# Editing a nanobody against an archaeal ASCH domain protein

The target was an ASCH domain-containing protein from Candidatus Bathyarchaeota archaeon.

Target sequence: MPLFMVKKEAFDSCRFGKRDVDLRAVKPQWKNSKVGDIATIQCGRNLLRKRITKVHRGSLARIFKDVNYKRIFPEASTVFEAVRATRELYPDADEFMAFELEDII

Starting nanobody, numbered sequentially along the chain: QVQLVETGGGLVQAGGSLRLSCAASGNFFSILSMGWYRQAPGKQRELVAAISRVGSTLYADSVQGRFTISRDNAKNAVYLQMNSLTPEDTAVYFCNAFVRSRGRGGGGEDYWGQGTQVTVSS

Computed backbone of the complex, before any changes:
């Protein structure tokens, strides 16, 4: 039952399917989240519910080798932009999780 | 592998209405979202309206309240009802779909229709 707080752009990207992977530094609130769990994506009062279909864990380099960076940062034109955006959010993190998400129909 | 076919464009007087239709065909796993973009001469293509797989909508400010996007998932079709048209709405309108292909890796790709001309005369 992880809760992923995001900015408006990320929320809209998730709503329309452009952003279907959520990338986080490993932290207690989602480190035990698993395939099949329902994740909530929140921006202000707006909520989306998605099903976790795959979990990746490792270094940022490993994550971007296995997951196309545009699935996390659709606005990025290069993987280097995606890495920079991640480092701005998590300047001290060494280990990350990526959660693949699917619409609940 | 996915084809989008638009219909419904044309010439209309200001204040009038048009309804655009677009159907997707081909080999795909799912259509994650559909929408309409438009491009006037000398301008960049801009989003007009989008609709998610579950029916959530988004409109450009300039068309909010006048245009309505809708979707028929069984037919893989998207529609744009355009009311209270003005000459500023004159553009080529493009159907868009963000489509997940069958196979590994997940994610999607944008597909575009050929465009349909909408011309609004004074």
């Amino acid at each position: 039952m992880p809760l992923f707080m995001v900015k408006k752009e990320a929320f809209d990207s998730c709503r329309f399917g452009k952003r279907d992977v959520d990338l986080r530094a490993v932290k207690p609130q989602w480190k035990n989240s698993k395939v099949g769990d329902i994740a909530t994506i929140q921006c202000g009062r707006n909520l989306l519910r998605k099903r976790i279909t795959k979990v990746h864990r490792g270094s940022l380099a490993r994550i971007f080798k296995d997951v196309n960076y545009k699935r996390i940062f659709p606005e990025a034109s290069t993987v280097f932009e995606a890495v920079r955006a991640t480092r701005e959010l998590y300047p001290d993190a060494d280990e990350f999780m990526a959660f693949e998400l699917e619409d609940i129909i | 592998q996915v084809q989008l076919v638009e219909t419904g464009g044309g010439l209309v007087q200001a204040g009038g209405s048009l309804r655009l239709s677009c159907a997707a065909s081909g080999n795909f796993f799912s259509i994650l979202s559909m929408g309409w973009y438009r491009q006037a001469p000398g301008k960049q293509r801009e989003l007009v309206a989008a609709i998610s797989r579950v029916g959530s909508t988004l409109y450009a400010d300039s068309v909010q309240g006048r245009f309505t996007i809708s979707r028929d998932n069984a037919k893989n079709a998207v529609y744009l009802q355009m009311n209270s048209l003005t000459p500023e709405d004159t553009a080529v309108y493009f159907c868009n779909a963000f489509v997940r292909s069958r196979g590994r890796g997940g994610g999607g790709e944008d597909y575009w229709g050929q465009g349909t001309q909408v011309t609004v005369s004074s």

All structures and binding outcomes here were computed predictions, and none was measured experimentally.

## Gly106Lys

The first candidate put lysine at Gly106 in CDR3, which only brushed the target's Arg71. The edit was predicted to be neutral, and the starting design remained the current lead. Lysine made the same marginal contact, probably too little for its charge to matter.

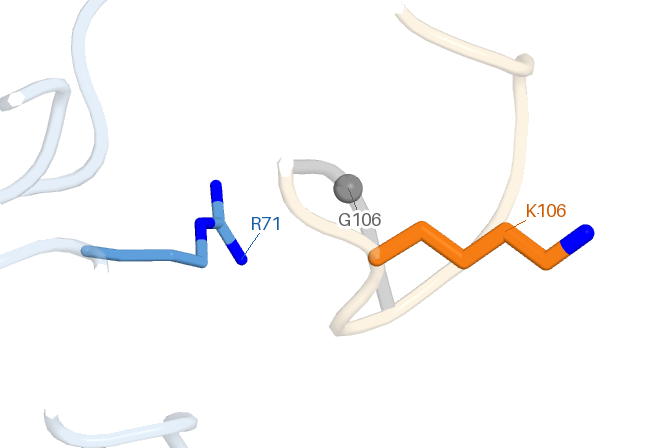
Gly106Lys beside target Arg71, with the old side chain gray, the new one orange and target residues blue. Each close-up shows one of several predicted models, with close polar atoms joined by dashes; only those that persist from model to model count as bonds in the text.

## Ser33Leu + Ile51Thr + Ser52Thr

Ser33 in CDR1 lay against the target's Phe16 and hydrogen-bonded to its backbone. In CDR2, Ile51 grazed Phe16, while Ser52 rested on both it and target Arg15. The combination was predicted to be strongly harmful, leaving no reliable binding arrangement. Bulkier side chains may have crowded Phe16, though no individual edit could be blamed.

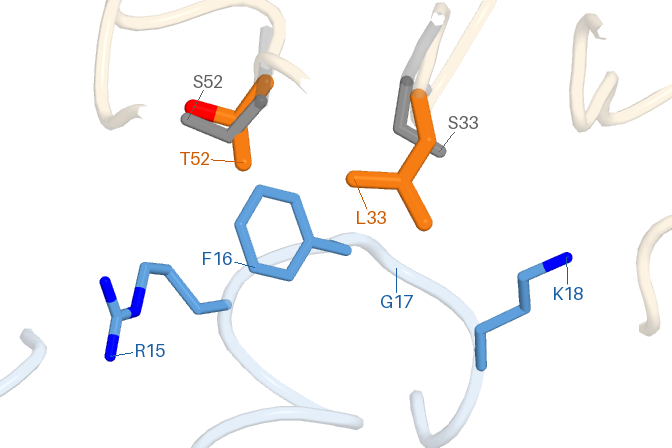
Ser33Leu and Ser52Thr overlaid on the earlier pose, with target Arg15, Phe16, Gly17 and Lys18.

## Ser33Asp

Here only Ser33, the hydrogen-bonding partner of target Phe16, was changed. Aspartate was predicted to be severely deleterious, and the nanobody could not be placed with confidence. A carboxylate pressed against an aromatic ring would be costly to strip of water, and it cannot donate a hydrogen bond as serine does.

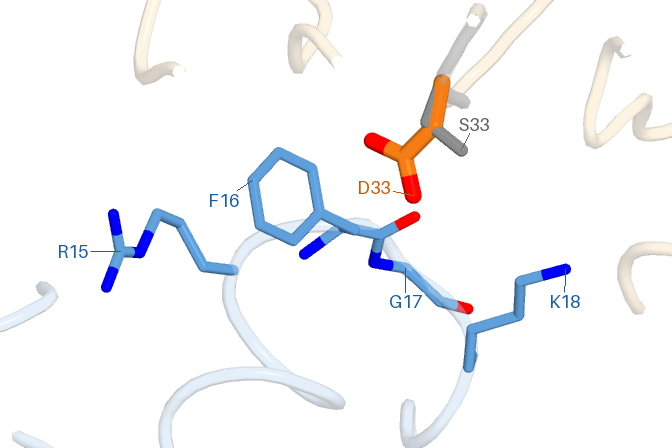
Ser33Asp superimposed on the earlier pose, near target Arg15, Phe16, Gly17 and Lys18.

## Ser33Ala + Thr57Asn + Asp110Leu

This candidate changed Ser33 again, along with Thr57 in CDR2, which skimmed target Arg15 and Phe16, and Asp110 in CDR3, which formed a salt bridge with target Lys18. Together the edits were predicted to be very harmful, and no dependable complex emerged. Alanine would hardly crowd anything, so losing the serine hydroxyl, the salt bridge or both seemed the likelier cause.

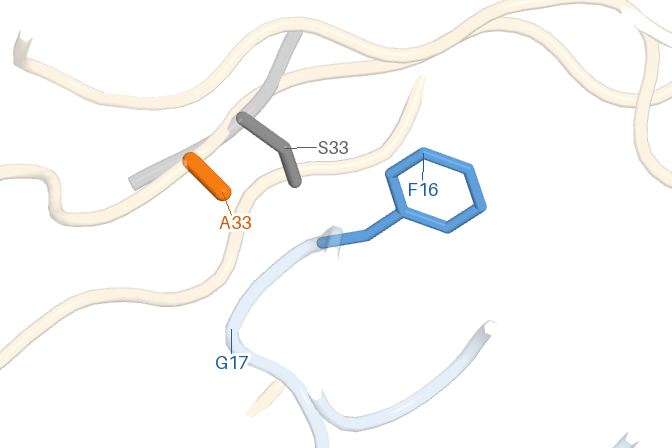
Ser33Ala next to target Phe16 and Gly17.

## Ala50Ile + Phe98Ser + Arg100Asn

Ala50 in CDR2 touched the target's Phe16. In CDR3, Phe98 covered target Gly17 and Lys18, and Arg100 paired with target Asp20. The set was predicted to be harmless, but offered no gain and was not kept.

The nanobody shifted. Ile50 still met Phe16, Ser98 hydrogen-bonded to the Gly17 backbone while touching Lys18, and Asn100 had no lasting partner. Binder Asn96 and Gly105 gained hydrogen bonds to target Lys18 and Glu102, respectively. However, binder Arg53 left target Asp103 and Ile105, and binder Arg102 approached the similarly charged target Arg71. Gains and losses apparently cancelled.

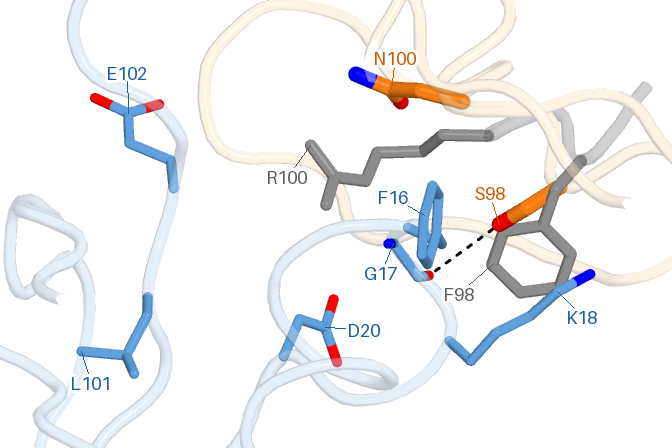
Phe98Ser and Arg100Asn with target Phe16, Gly17, Lys18, Asp20, Leu101 and Glu102.

## Gly105Tyr

The backbone of Gly105 in CDR3 hydrogen-bonded to target Arg71. Tyrosine there was predicted to be neutral, so the current lead stood. The new residue only grazed Arg71, and binder Arg100 lost its salt bridge to target Asp20, suggesting that neither interaction was indispensable.

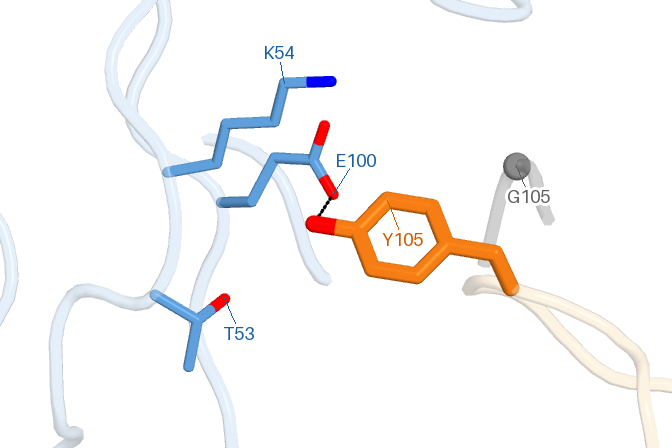
Gly105Tyr with target Thr53, Lys54 and Glu100.

## Ser56Lys

Ser56 in CDR2 sat against the target's Arg15. Replacing it with lysine was predicted to be highly deleterious, with no trustworthy pose remaining. A long, positive side chain beside an arginine probably brought both crowding and repulsion.

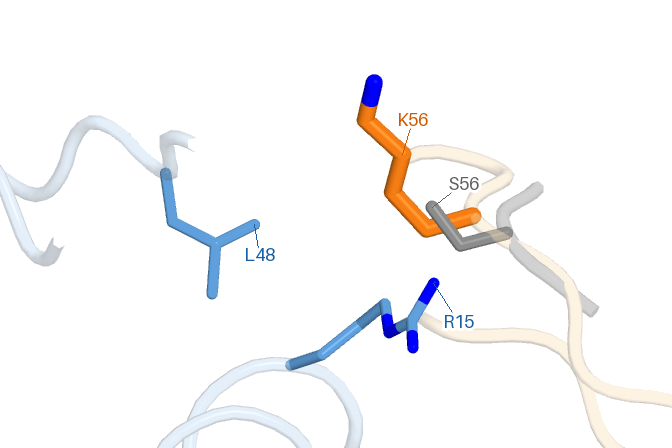
Ser56Lys near target Arg15 and Leu48.

## Leu58Lys

Leu58, also in CDR2, leaned on target Phe16. Lysine was predicted to be beneficial, and this candidate became the current lead. Lys58 kept the Phe16 contact, plausibly through its hydrocarbon stem, while binder Gly105 gained a main-chain hydrogen bond with target Asn68. The nearby target Asp12 may have favored a positive charge, although no salt bridge appeared in this model.

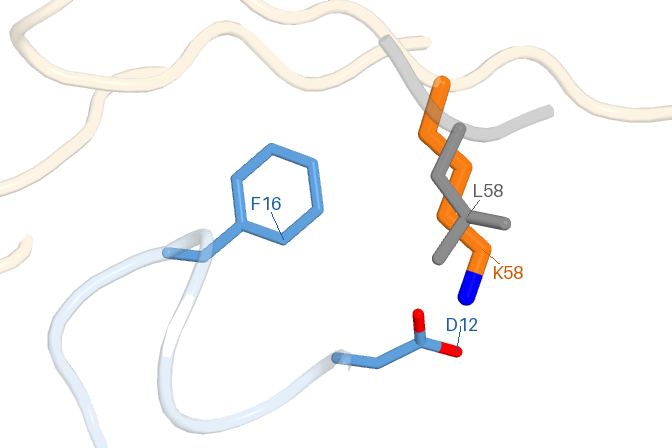
Leu58Lys with target Asp12 and Phe16.

## Gly105Tyr with Lys58 in place

In the current lead, the Gly105 backbone bonded to both Asn68 and Arg71 of the target. Tyrosine was predicted to be harmless and was not adopted. It gave up those bonds for a glancing contact with Arg71, and the contacts did not explain why this cost so little.

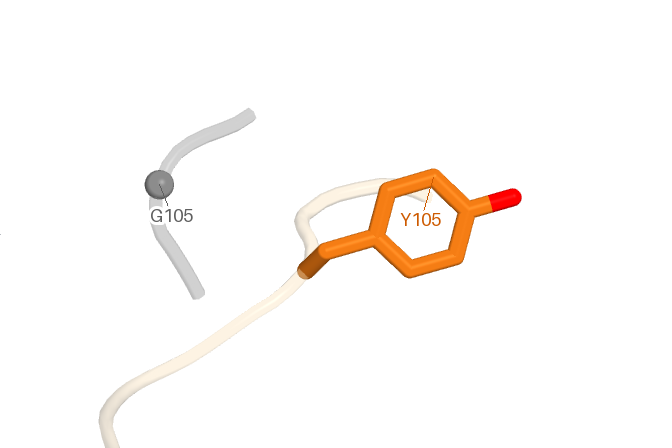
Gly105Tyr, with the previous binder superimposed on the new pose and no target residue close enough to draw.

## Leu32Arg

Leu32 in CDR1 rested against target Gly17. The change to arginine was predicted to be neutral, leaving the current lead in place. Arg32 formed a salt bridge with target Asp20, but the bond between binder Gly105 and target Asn68 disappeared, perhaps offsetting the gain.

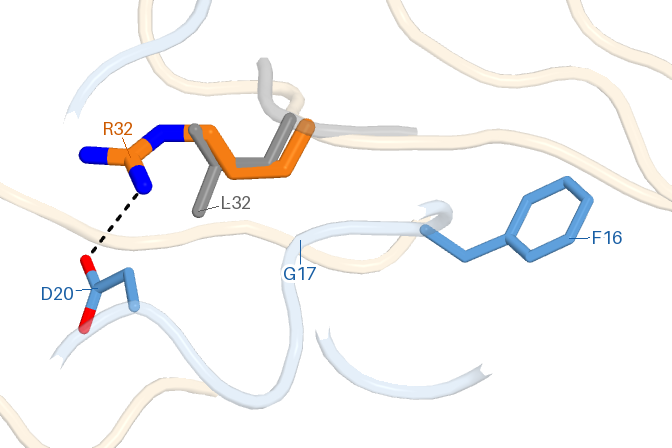
Leu32Arg with target Phe16, Gly17 and Asp20.

## Ser56Arg + Arg100Glu + Gly106Asn

Ser56 contacted target Arg15, Arg100 paired with target Asp20 while lying near target Arg71, and Gly106 brushed target Asn68 and Arg71. This trio was predicted to be severely harmful and yielded no credible complex. Arginine at 56 probably repeated the trouble with lysine, and Glu100 would have faced a negative aspartate, but their effects could not be separated.

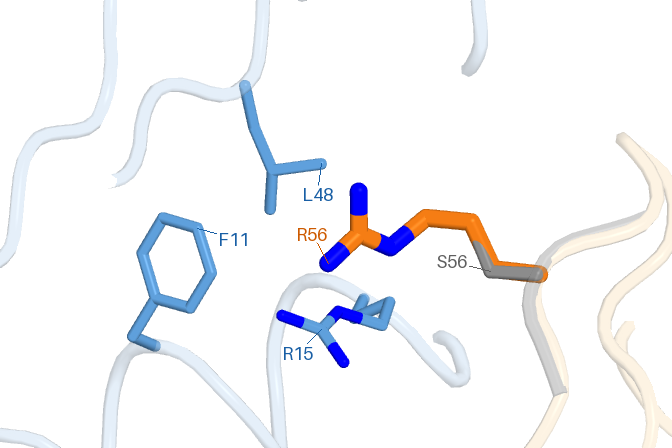
Ser56Arg overlaid on the earlier pose, with target Phe11, Arg15 and Leu48.

## Phe98Tyr

This edit added a hydroxyl to Phe98, whose ring lay over target Gly17 and Lys18. It was predicted to be deleterious and was dropped. Tyrosine touched the same residues, so the contacts offered no explanation. Since serine had been tolerated alongside other edits, the difficulty may have been extra length rather than polarity.

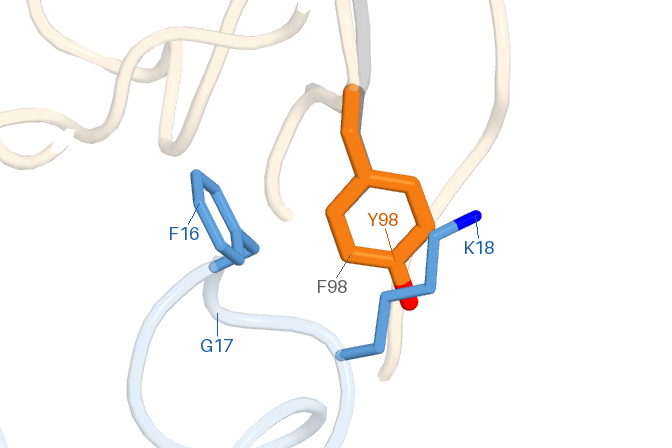
Phe98Tyr against target Phe16, Gly17 and Lys18.

## Ser52Met + Arg53Met + Asp110Gln

Ser52 touched target Phe16, its CDR2 neighbor Arg53 touched target Ile105, and Asp110 held the salt bridge to target Lys18. The three edits were predicted to be strongly deleterious, and the binding mode became uncertain. Crowding at Phe16 and loss of the charge pair were both plausible causes.

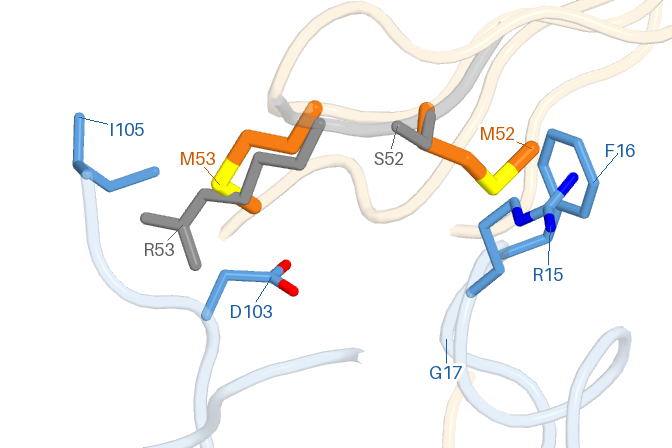
Ser52Met and Arg53Met superimposed on the earlier pose, with target Arg15, Phe16, Gly17, Asp103 and Ile105.

## Arg104Ser

Arg104 in CDR3 had no persistent contact with the target. Serine was predicted to be helpful, and the candidate took over as the current lead.

Ser104 hydrogen-bonded to target Lys54 and Glu100, and its backbone bonded to target Asn68 and Arg71. Its neighbors rearranged too: the binder's Gly103 backbone engaged Arg71, while Gly105 exchanged its earlier bonds for a main-chain pairing with target Asp66 and a different bond to Asn68. Removing a bulky positive residue probably let the loop settle between the target's Lys54 and Arg71.

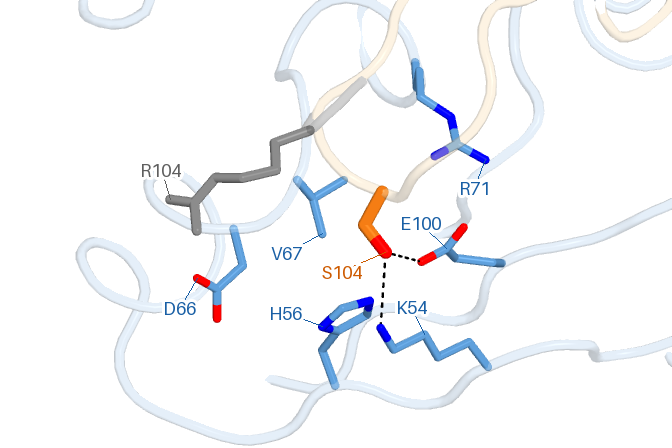
Arg104Ser, with the previous binder overlaid on the new pose, amid target Lys54, His56, Asp66, Val67, Arg71 and Glu100.

## Ser33Glu + Ser104Arg + Glu109Gln

These edits involved Ser33 at target Phe16, Ser104 with its hydrogen-bond network, and Glu109, a CDR3 residue without a stable target partner. The result was predicted to be very harmful, with no convincing placement of the nanobody. Earlier leads had docked with Arg104, so suspicion fell mainly on Glu33, which echoed the aspartate tried there.

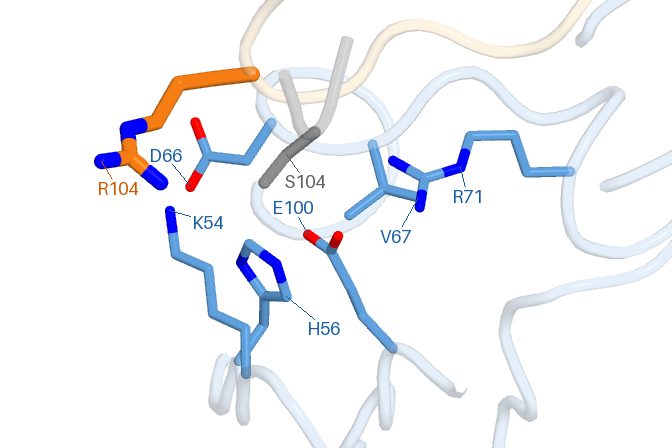
Ser104Arg with target Lys54, His56, Asp66, Val67, Arg71 and Glu100.

## Ser30Gly

Ser30 in CDR1 made no sustained contact with the target. Glycine was predicted to be harmful and was not kept. It made no lasting contact either, but binder Leu32 left target Gly17, Gly103 lost target Arg71, and Ser104 lost target Lys54. New links from binder Lys58 to target Asp12 and from Gly105 to Arg71 evidently did not compensate. A more flexible CDR1 may have unsettled the interface.

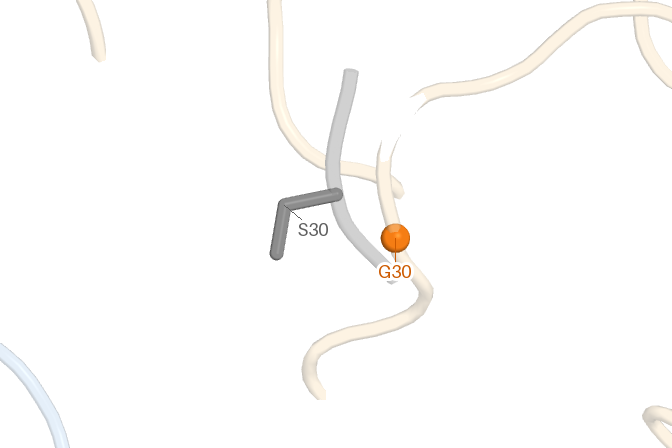
Ser30Gly, with no target residue near enough to show.

## Glu109Gln

This candidate removed only the charge of Glu109, which had no regular partner on the target. The edit was predicted to be neutral, and the current lead was unchanged. Glutamine likewise stayed unengaged, consistent with a position outside the interface.

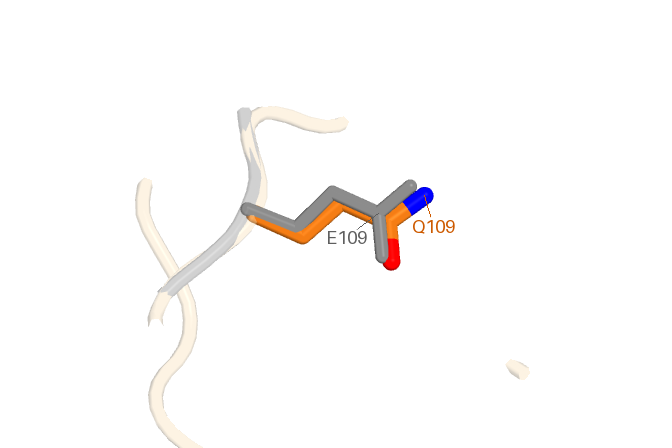
Glu109Gln, with no target residue within drawing range.

## Leu32Arg + Gly105Tyr + Glu109Gln

Leu32 lay on target Gly17, the Gly105 backbone bonded to target Asp66 and Asn68, and Glu109 remained unpaired. The combination was predicted to be beneficial and became the current lead.

Arg32 kept the Gly17 contact and added a salt bridge to target Asp20. Tyr105 lost the Asp66 bond but retained one to Asn68, and now nestled against target Lys65, Val67 and Asn68. Gln109 stayed unengaged. Each edit had been neutral alone, though Arg32 and Tyr105 had only been tried before Ser104 arrived. The rearranged loop may have given tyrosine a surface to rest on, but no variant isolated that effect.

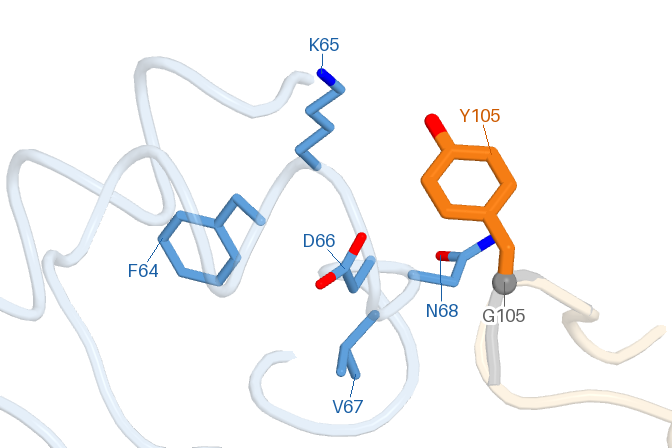
Gly105Tyr with target Phe64, Lys65, Asp66, Val67 and Asn68.

## The final design and what the target wants

The best design overall carried Leu32Arg + Leu58Lys + Arg104Ser + Gly105Tyr + Glu109Gln. Its interface was modelled with confidence, and it was predicted to bind far better than the starting nanobody.

Final sequence: QVQLVETGGGLVQAGGSLRLSCAASGNFFSIRSMGWYRQAPGKQRELVAAISRVGSTKYADSVQGRFTISRDNAKNAVYLQMNSLTPEDTAVYFCNAFVRSRGSYGGGQDYWGQGTQVTVSS

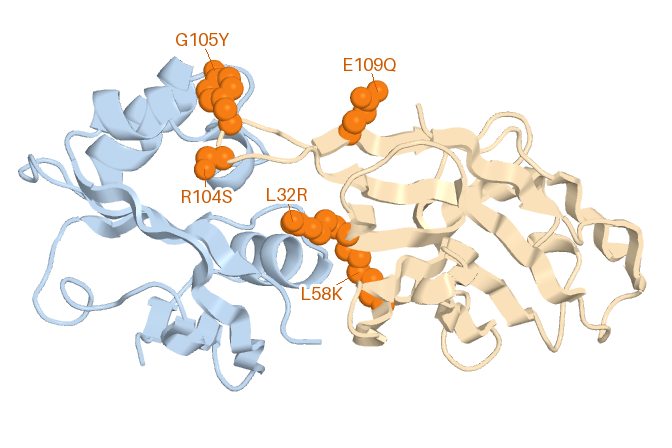
The final complex, with the target pale blue, the binder pale orange and side chains that differ from the start as orange spheres.

The predictions favored a close fit around target Arg15 and Phe16, with small serines at binder positions 33, 52 and 56. Alanine served at 50, where isoleucine was tolerated in combination, and lysine outdid leucine at 58. Beside this patch, the modelled interface used Phe98 over target Gly17 and Lys18, Asp110 opposite Lys18, and arginines at 32 and 100 facing target Asp20, although the Arg100 salt bridge appeared dispensable.

At the target's second patch, the predictions favored a small polar residue at binder position 104, reaching target Lys54 and Glu100 while the CDR3 backbone bonded to target Asn68 and Arg71. With that serine present, an aromatic side chain at 105 fitted along target residues 65 to 68.

The binder substitutions to avoid, by these predictions, were an acid at 33, a long positive side chain at 56, tyrosine at 98 and glycine at 30. Replacing Ser52 or Asp110 also looked risky, though both were changed only in combinations.